Client: The target is ETS-domain lacking, from Nymphalidae, possibly just one domain of it, and the binder is a nanobody.

Target sequence: MPTQARCDRVPPASCDTWGVDLRALQEDDLPLDPRRWSRLEAGRWVSVRGGRPERFPMNGKALCLMTMDMFRAREPEHGLNIYQDFRRRLGKALALQELLEKLSK

Starting nanobody: QVQLVESGGGLVQAGDSLRLSCAASGRTFSDYAMGWFRQAPGKERERVASIDSSGSSTDYADSVKGRFTISRDNAKRTLYLQMNTLKPEDTAVYYCAADSIEEGFYWGQGTQVTVSS

Predicted structure:
Amino acid sequence: MPTQARCDRVPPASCDTWGVDLRALQEDDLPLDPRRWSRLEAGRWVSVRGGRPERFPMNGKALCLMTMDMFRAREPEHGLNIYQDFRRRLGKALALQELLEKLSK
Amino acid sequence: QVQLVESGGGLVQAGDSLRLSCAASGRTFSDYAMGWFRQAPGKERERVASIDSSGSSTDYADSVKGRFTISRDNAKRTLYLQMNTLKPEDTAVYYCAADSIEEGFYWGQGTQVTVSS
Repeated sequence: MPTQARCDRVPPASCDTWGVDLRALQEDDLPLDPRRWSRLEAGRWVSVRGGRPERFPMNGKALCLMTMDMFRAREPEHGLNIYQDFRRRLGKALALQELLEKLSK
Repeated sequence: QVQLVESGGGLVQAGDSLRLSCAASGRTFSDYAMGWFRQAPGKERERVASIDSSGSSTDYADSVKGRFTISRDNAKRTLYLQMNTLKPEDTAVYYCAADSIEEGFYWGQGTQVTVSS
């Protein structure tokens, strides 16, 4: 089982206790934090972005290990945009995590 | 497939330098982008530095920029990481990796770097 965080104990996407509306941050049916993506979720995300999911046989945590050039090697045409979308989503998730940690003090 | 063996780790003092090496065998070394990754106890593995197959493009984590230098010698089938100005926060097992696109990363077994204050 993953580590129990306060958000993990609340089923809805807007799970914080300070009224932060997580629905305003949701863009699609994927977990907001790409580090939580399963291999299947990552594959679907790649497919929607025009990539070949078989070239990304990895979950969200493994995607965090990849550079822009590794994305581009897998998808010369779409890899930059796929990489930028991953980093943007990860940045939002990290910023939210930091905010929630400060509010829980 | 490619087999990777890291060396050069050890116990050093803060401010010291170390040079890690990663020897590759098996398939053609020059076909792979390569990287150094590290994992501290209780933390997720993280990318430290990467280099493309020709050696012309490099990338570094913000925490090591200006202190660490990745390089490769394709004739010797060896990847290097020069680590300068080491900090206790750099303490980790360091892994060499080769990027196989459809099979993911090939990993070495790692070498321990411990930086005491």

Where is the site?

Consultant: It spans the target's helical residues E54, R55, K61, C64, L65, D69, M70, A73 and R74 and loop residues P57, M66 and T67, mixing hydrophobic and charged side chains. Numbering is sequential along each chain, not an antibody scheme. All structures and outcomes here are computed predictions, plausible but untested by experiment.

Client: With the starting design as the reference, what do the CDR2 mutations S50N and S57V do?

Consultant: They are expected to hurt. Binder S50 grazes target T67 and M70, and S57 hydrogen-bonds to target D69. Valine's side chain cannot make that bond, but the candidate has no reliable pose, and neither mutation can be blamed alone.

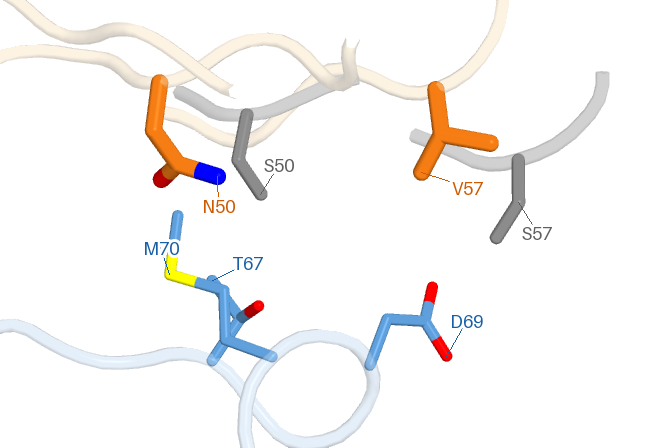
S50N and S57V beside target T67, D69 and M70, with old side chains gray, new ones orange and target residues blue. Only one of the repeated predictions is pictured each time, with dashes for its possible hydrogen bonds; the discussion ignores those that don't recur across predictions.

Client: What about S57H with E102H in CDR3?

Consultant: This candidate is inferior by the score. Binder E102 forms a salt bridge with target R55, which histidine cannot replace, and S57's bond to target D69 may also suffer. The new contacts are uncertain.

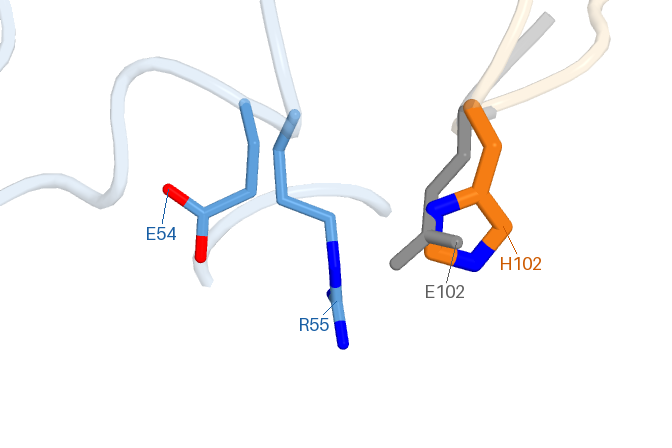
E102H near target E54 and R55.

Client: And D99N, in CDR3?

Consultant: It is expected to hurt greatly. Binder D99 makes a salt bridge with target R74. Asparagine has nearly the same shape without the charge, and no dependable pose remains, which suggests that the charge matters.

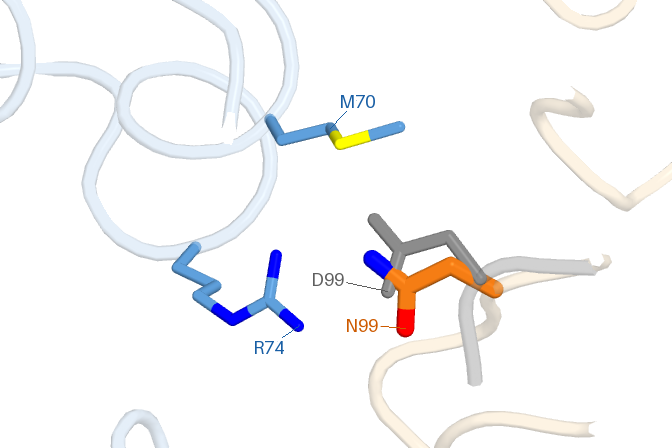
D99N laid onto the reference pose, with target M70 and R74.

Client: How does D31S in CDR1 fare?

Consultant: By the score, it is inferior. Binder D31 has no steady contact with the target, yet the candidate's placement becomes uncertain. The contacts don't explain this.

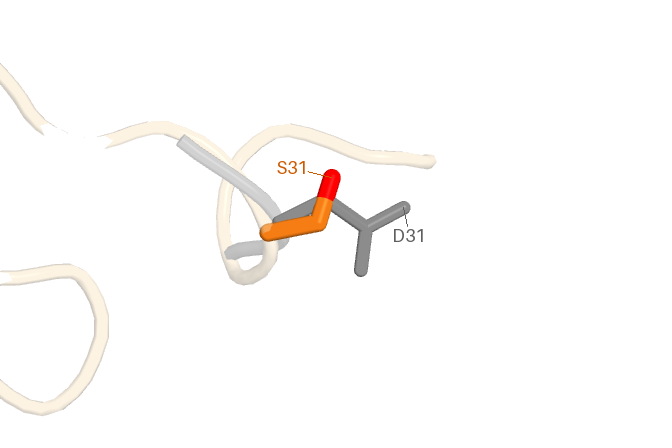
D31S laid onto the reference pose, with no target residue close enough to draw.

Client: What of I101P with E102D?

Consultant: That pair is far inferior by the score, and its pose is unresolved. In the reference, binder I101 rests against target R55, A73 and R74. Proline may distort CDR3, while the shorter aspartate may struggle to reach target R55. Either could be responsible.

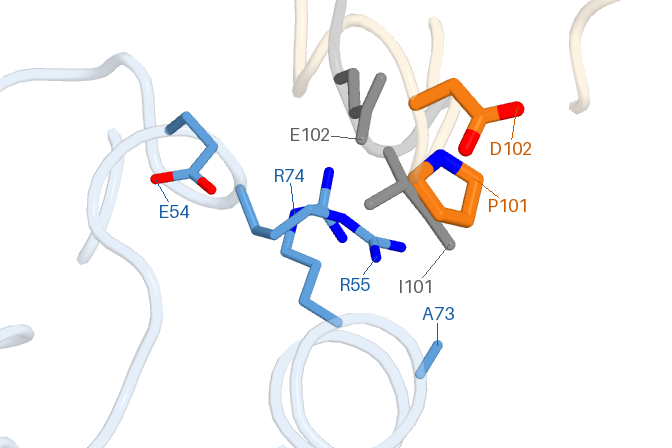
I101P and E102D with target E54, R55, A73 and R74.

Client: And S50T with E102H?

Consultant: These are expected to help, and the candidate becomes the reference. Binder T50, with its extra methyl group, packs against target M70, which serine only brushed. H102 lies against target R55 without the salt bridge. Binder framework residue R47 gains hydrogen bonds to the backbone of target L65 and M66, while S57 loses target D69 and I101 loses target A73. This comparison alone cannot divide the credit.

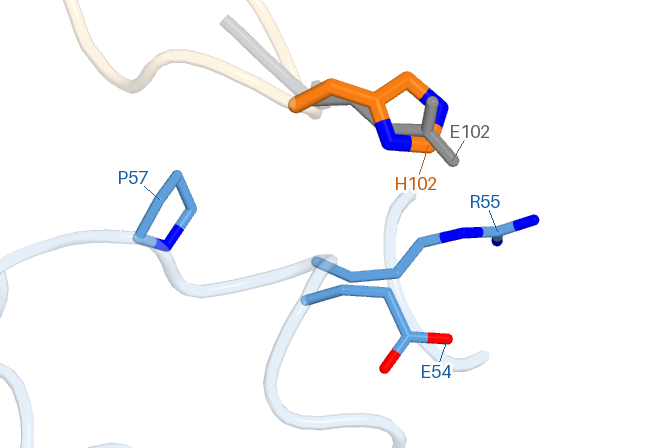
E102H with target E54, R55 and P57.

Client: What happens with T50S, keeping H102?

Consultant: It is expected to hurt badly. Binder T50 sits against target M70, whereas the serine candidate cannot be placed reliably. Threonine therefore seems important to the preceding gain, at least alongside H102.

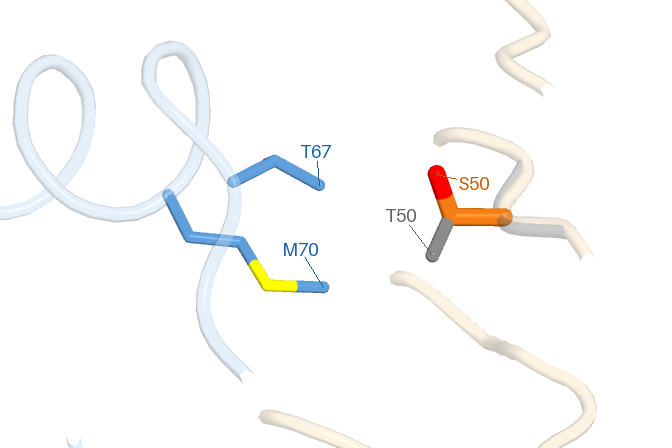
T50S laid onto the reference pose, with target T67 and M70.

Client: How about F105W in CDR3?

Consultant: The candidate is far inferior by the score. Binder F105 lies on the hydrophobic patch of target L65, M66 and M70. Tryptophan yields no convincing pose, perhaps because its larger ring fits that patch poorly.

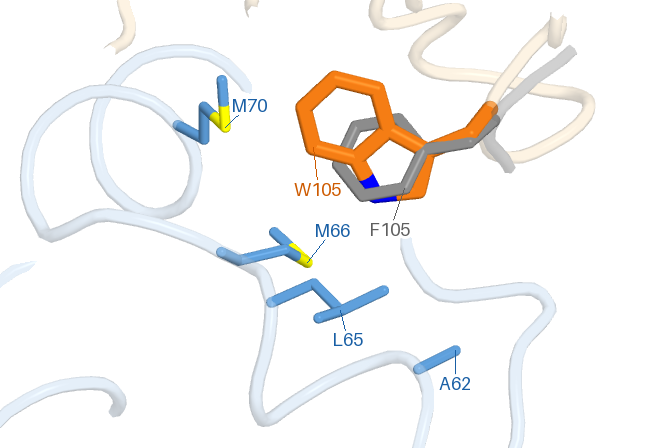
F105W with target A62, L65, M66 and M70.

Client: And I101N?

Consultant: It is expected to hurt substantially. Binder I101 leans on target R74, plausibly on the hydrocarbon part of the arginine. Polar asparagine would suit such packing less well, though its own contacts are unresolved.

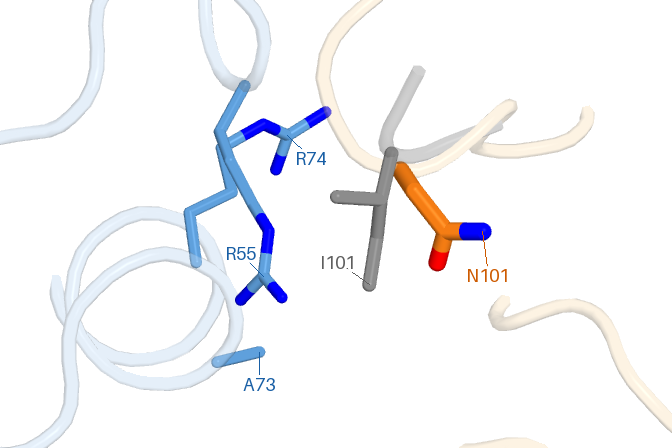
I101N laid onto the reference pose, with target R55, A73 and R74.

Client: What does D99K do?

Consultant: By the score, it is far inferior. Binder D99 now touches target M70 as well as pairing with target R74. Lysine would put a positive charge beside that arginine, and repulsion may explain why no firm pose emerges.

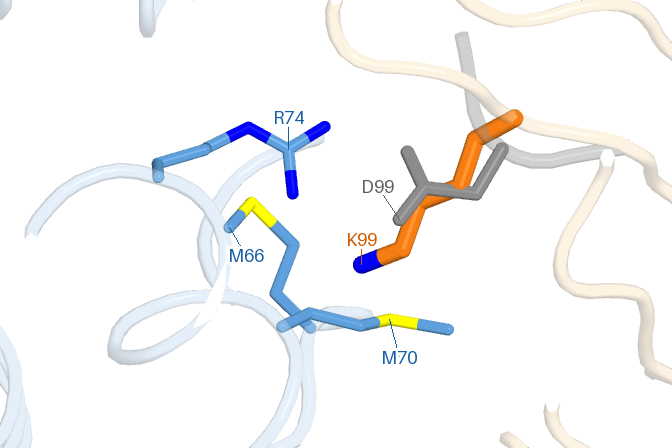
D99K laid onto the reference pose, with target M66, M70 and R74.

Client: And I101K?

Consultant: This is expected to hurt greatly, leaving the placement in doubt. Lysine replaces the branched hydrophobic side chain against target R74 with a flexible, positive one. Together with I101N, it suggests that the position prefers nonpolar packing.

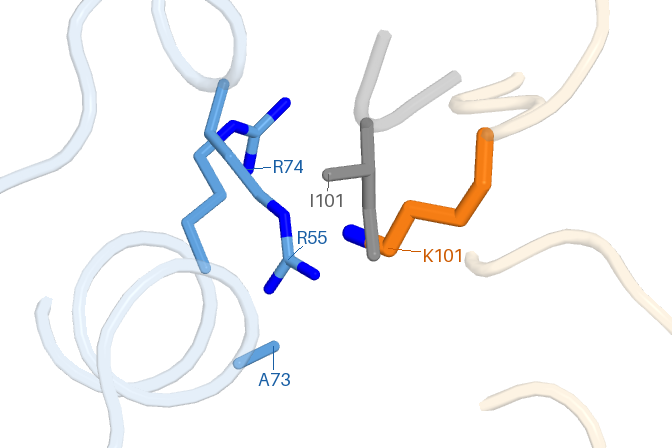
I101K laid onto the reference pose, with target R55, A73 and R74.

Client: What about S100G in CDR3?

Consultant: It is far superior by the score and becomes the reference. Binder S100 only skims target R74, and glycine makes no steady contact. Elsewhere, binder T50 gains packing on target T67, and D99 loses its contact with target M70. These small shifts hardly explain so large a gain; glycine may let the loop adopt a more comfortable backbone shape.

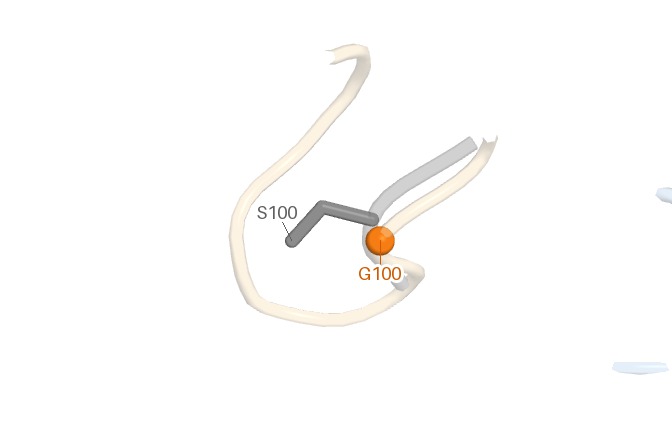
S100G, with no target residue close enough to draw.

Client: How do D99T and F105V fare together?

Consultant: They are expected to hurt severely, and no trustworthy pose results. Threonine cannot keep the salt bridge to target R74, and valine offers target M66 and M70 less surface than phenylalanine. Both losses could contribute.

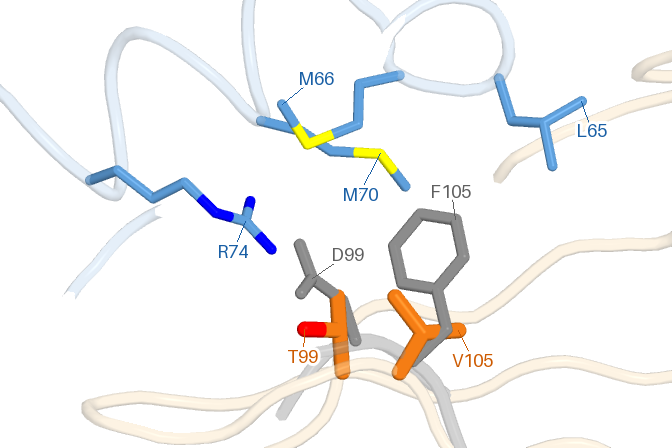
F105V and D99T laid onto the reference pose, with target L65, M66, M70 and R74.

Client: And T50V with D99G?

Consultant: The pair is far inferior by the score, with uncertain contacts. Valine removes the hydroxyl from the side chain lying against target T67 and M70, and glycine removes the charge facing target R74. Earlier D99 mutations make the latter a likely cause, but valine's effect is not isolated.

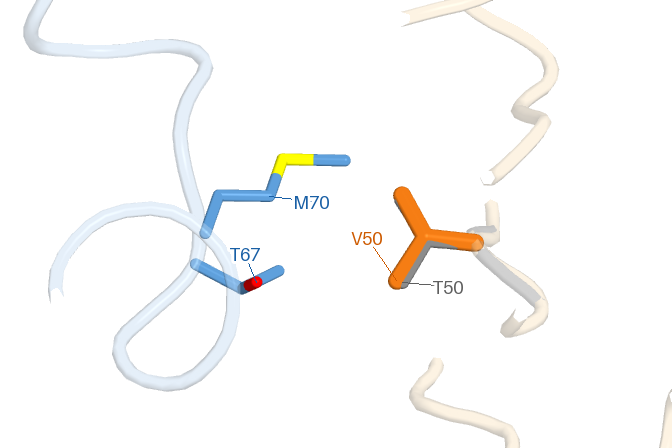
T50V laid onto the reference pose, with target T67 and M70.

Client: What does D99K do with G100 present?

Consultant: Again it is expected to hurt greatly. Binder D99 still pairs with target R74 in the reference, and the lysine candidate has no settled placement. The neighbouring glycine apparently does not make charge reversal tolerable.

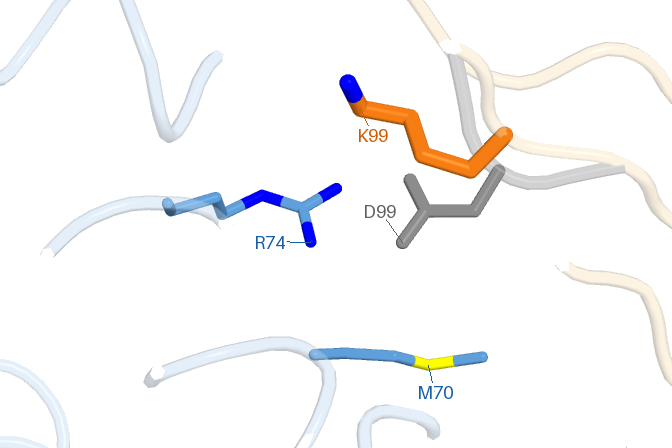
D99K laid onto the reference pose, with target M70 and R74.

Client: What of G104V with F105G?

Consultant: By the score, this candidate is far inferior, and its pose is unclear. Valine adds bulk in CDR3 where binder G104 just brushes target P57, while F105G removes the ring covering target M66 and M70. Crowding, lost packing or both may be at work.

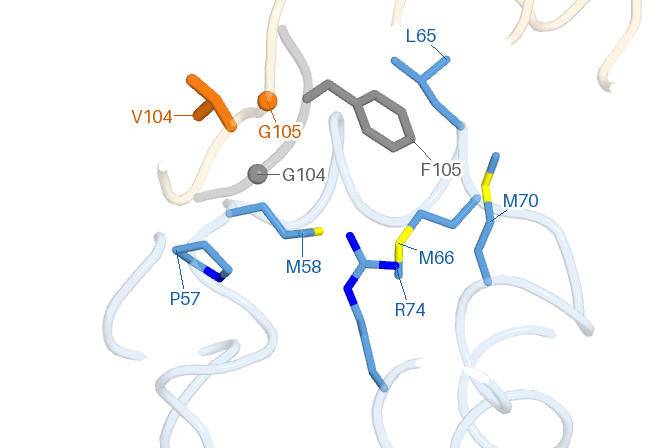
F105G and G104V laid onto the reference pose, with target P57, M58, L65, M66, M70 and R74.

Client: And T50A?

Consultant: It is about level by the score, so the reference keeps T50. Alanine only grazes target T67 and M70, but binder S57 regains its hydrogen bond to target D69, which may compensate. Threonine's packing thus seems dispensable with G100 present. The contacts don't explain why serine fares so much worse, though that candidate also has S100.

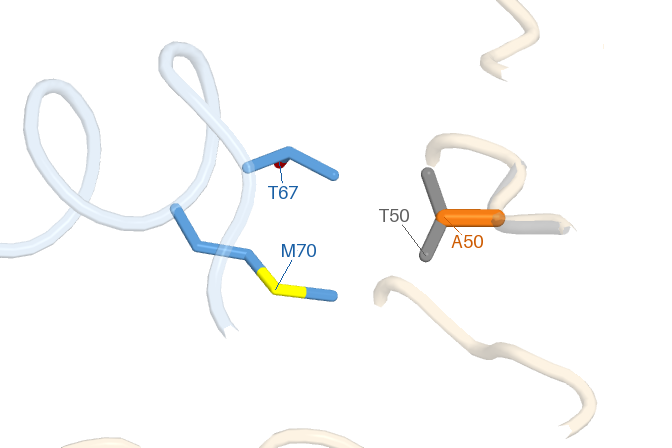
T50A with target T67 and M70, the old binder laid onto the new pose.

Client: How about G104A?

Consultant: It is expected to hurt a great deal. Binder G104 has only glancing contact with target P57, yet an added methyl group leaves no reliable pose. Space may be tight, or the loop may need a backbone shape that favors glycine.

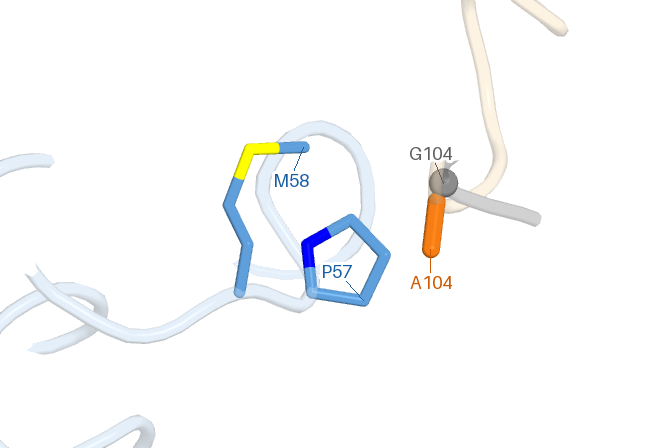
G104A near target P57 and M58.

Client: And H102E?

Consultant: It is expected to help, and this candidate becomes the reference. Glutamate keeps the packing that histidine has against target R55 and restores the salt bridge, the likely source of the gain. This also suggests that the earlier paired improvement comes from S50T.

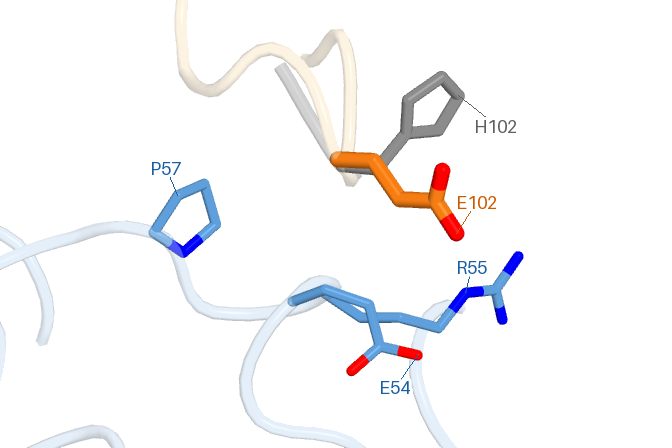
H102E with target E54, R55 and P57.

Client: Which design is best overall?

Consultant: That candidate, which differs from the start by S50T and S100G. It is far superior to the start by the score, and its predicted interface is confident.

Final sequence: QVQLVESGGGLVQAGDSLRLSCAASGRTFSDYAMGWFRQAPGKERERVATIDSSGSSTDYADSVKGRFTISRDNAKRTLYLQMNTLKPEDTAVYYCAADGIEEGFYWGQGTQVTVSS

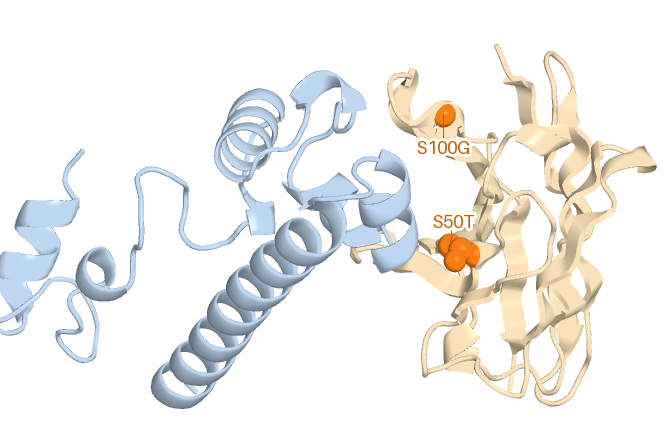
The whole final complex, with the target pale blue, the binder pale orange and side chains that differ from the start as orange spheres.

Client: What does this target want from a binder?

Consultant: The predictions favor acidic side chains facing its arginines: binder D99 for target R74, and E102 for target R55. They favor hydrophobic I101 against those same arginines, phenylalanine at 105 on target M70, and glycines at 100 and 104, probably for loop shape or clearance. Threonine at binder position 50 suits target T67 and M70, although alanine does about as well alongside G100.

Other modelled contacts are untested by mutation. Binder F37 and W107 cover target L65, E44 pairs with target K61, and R47 and D59 lie against target T67, with R47 also bonding to the backbone of target L65 and M66.

The predictions disfavor removing or reversing the binder's charge at 99, asparagine or lysine at 101, added bulk at 104, tryptophan at 105, and serine at 50, at least alongside S100 and H102. Proline at 101 and smaller residues at 105 also look risky, but that evidence comes only from paired mutations.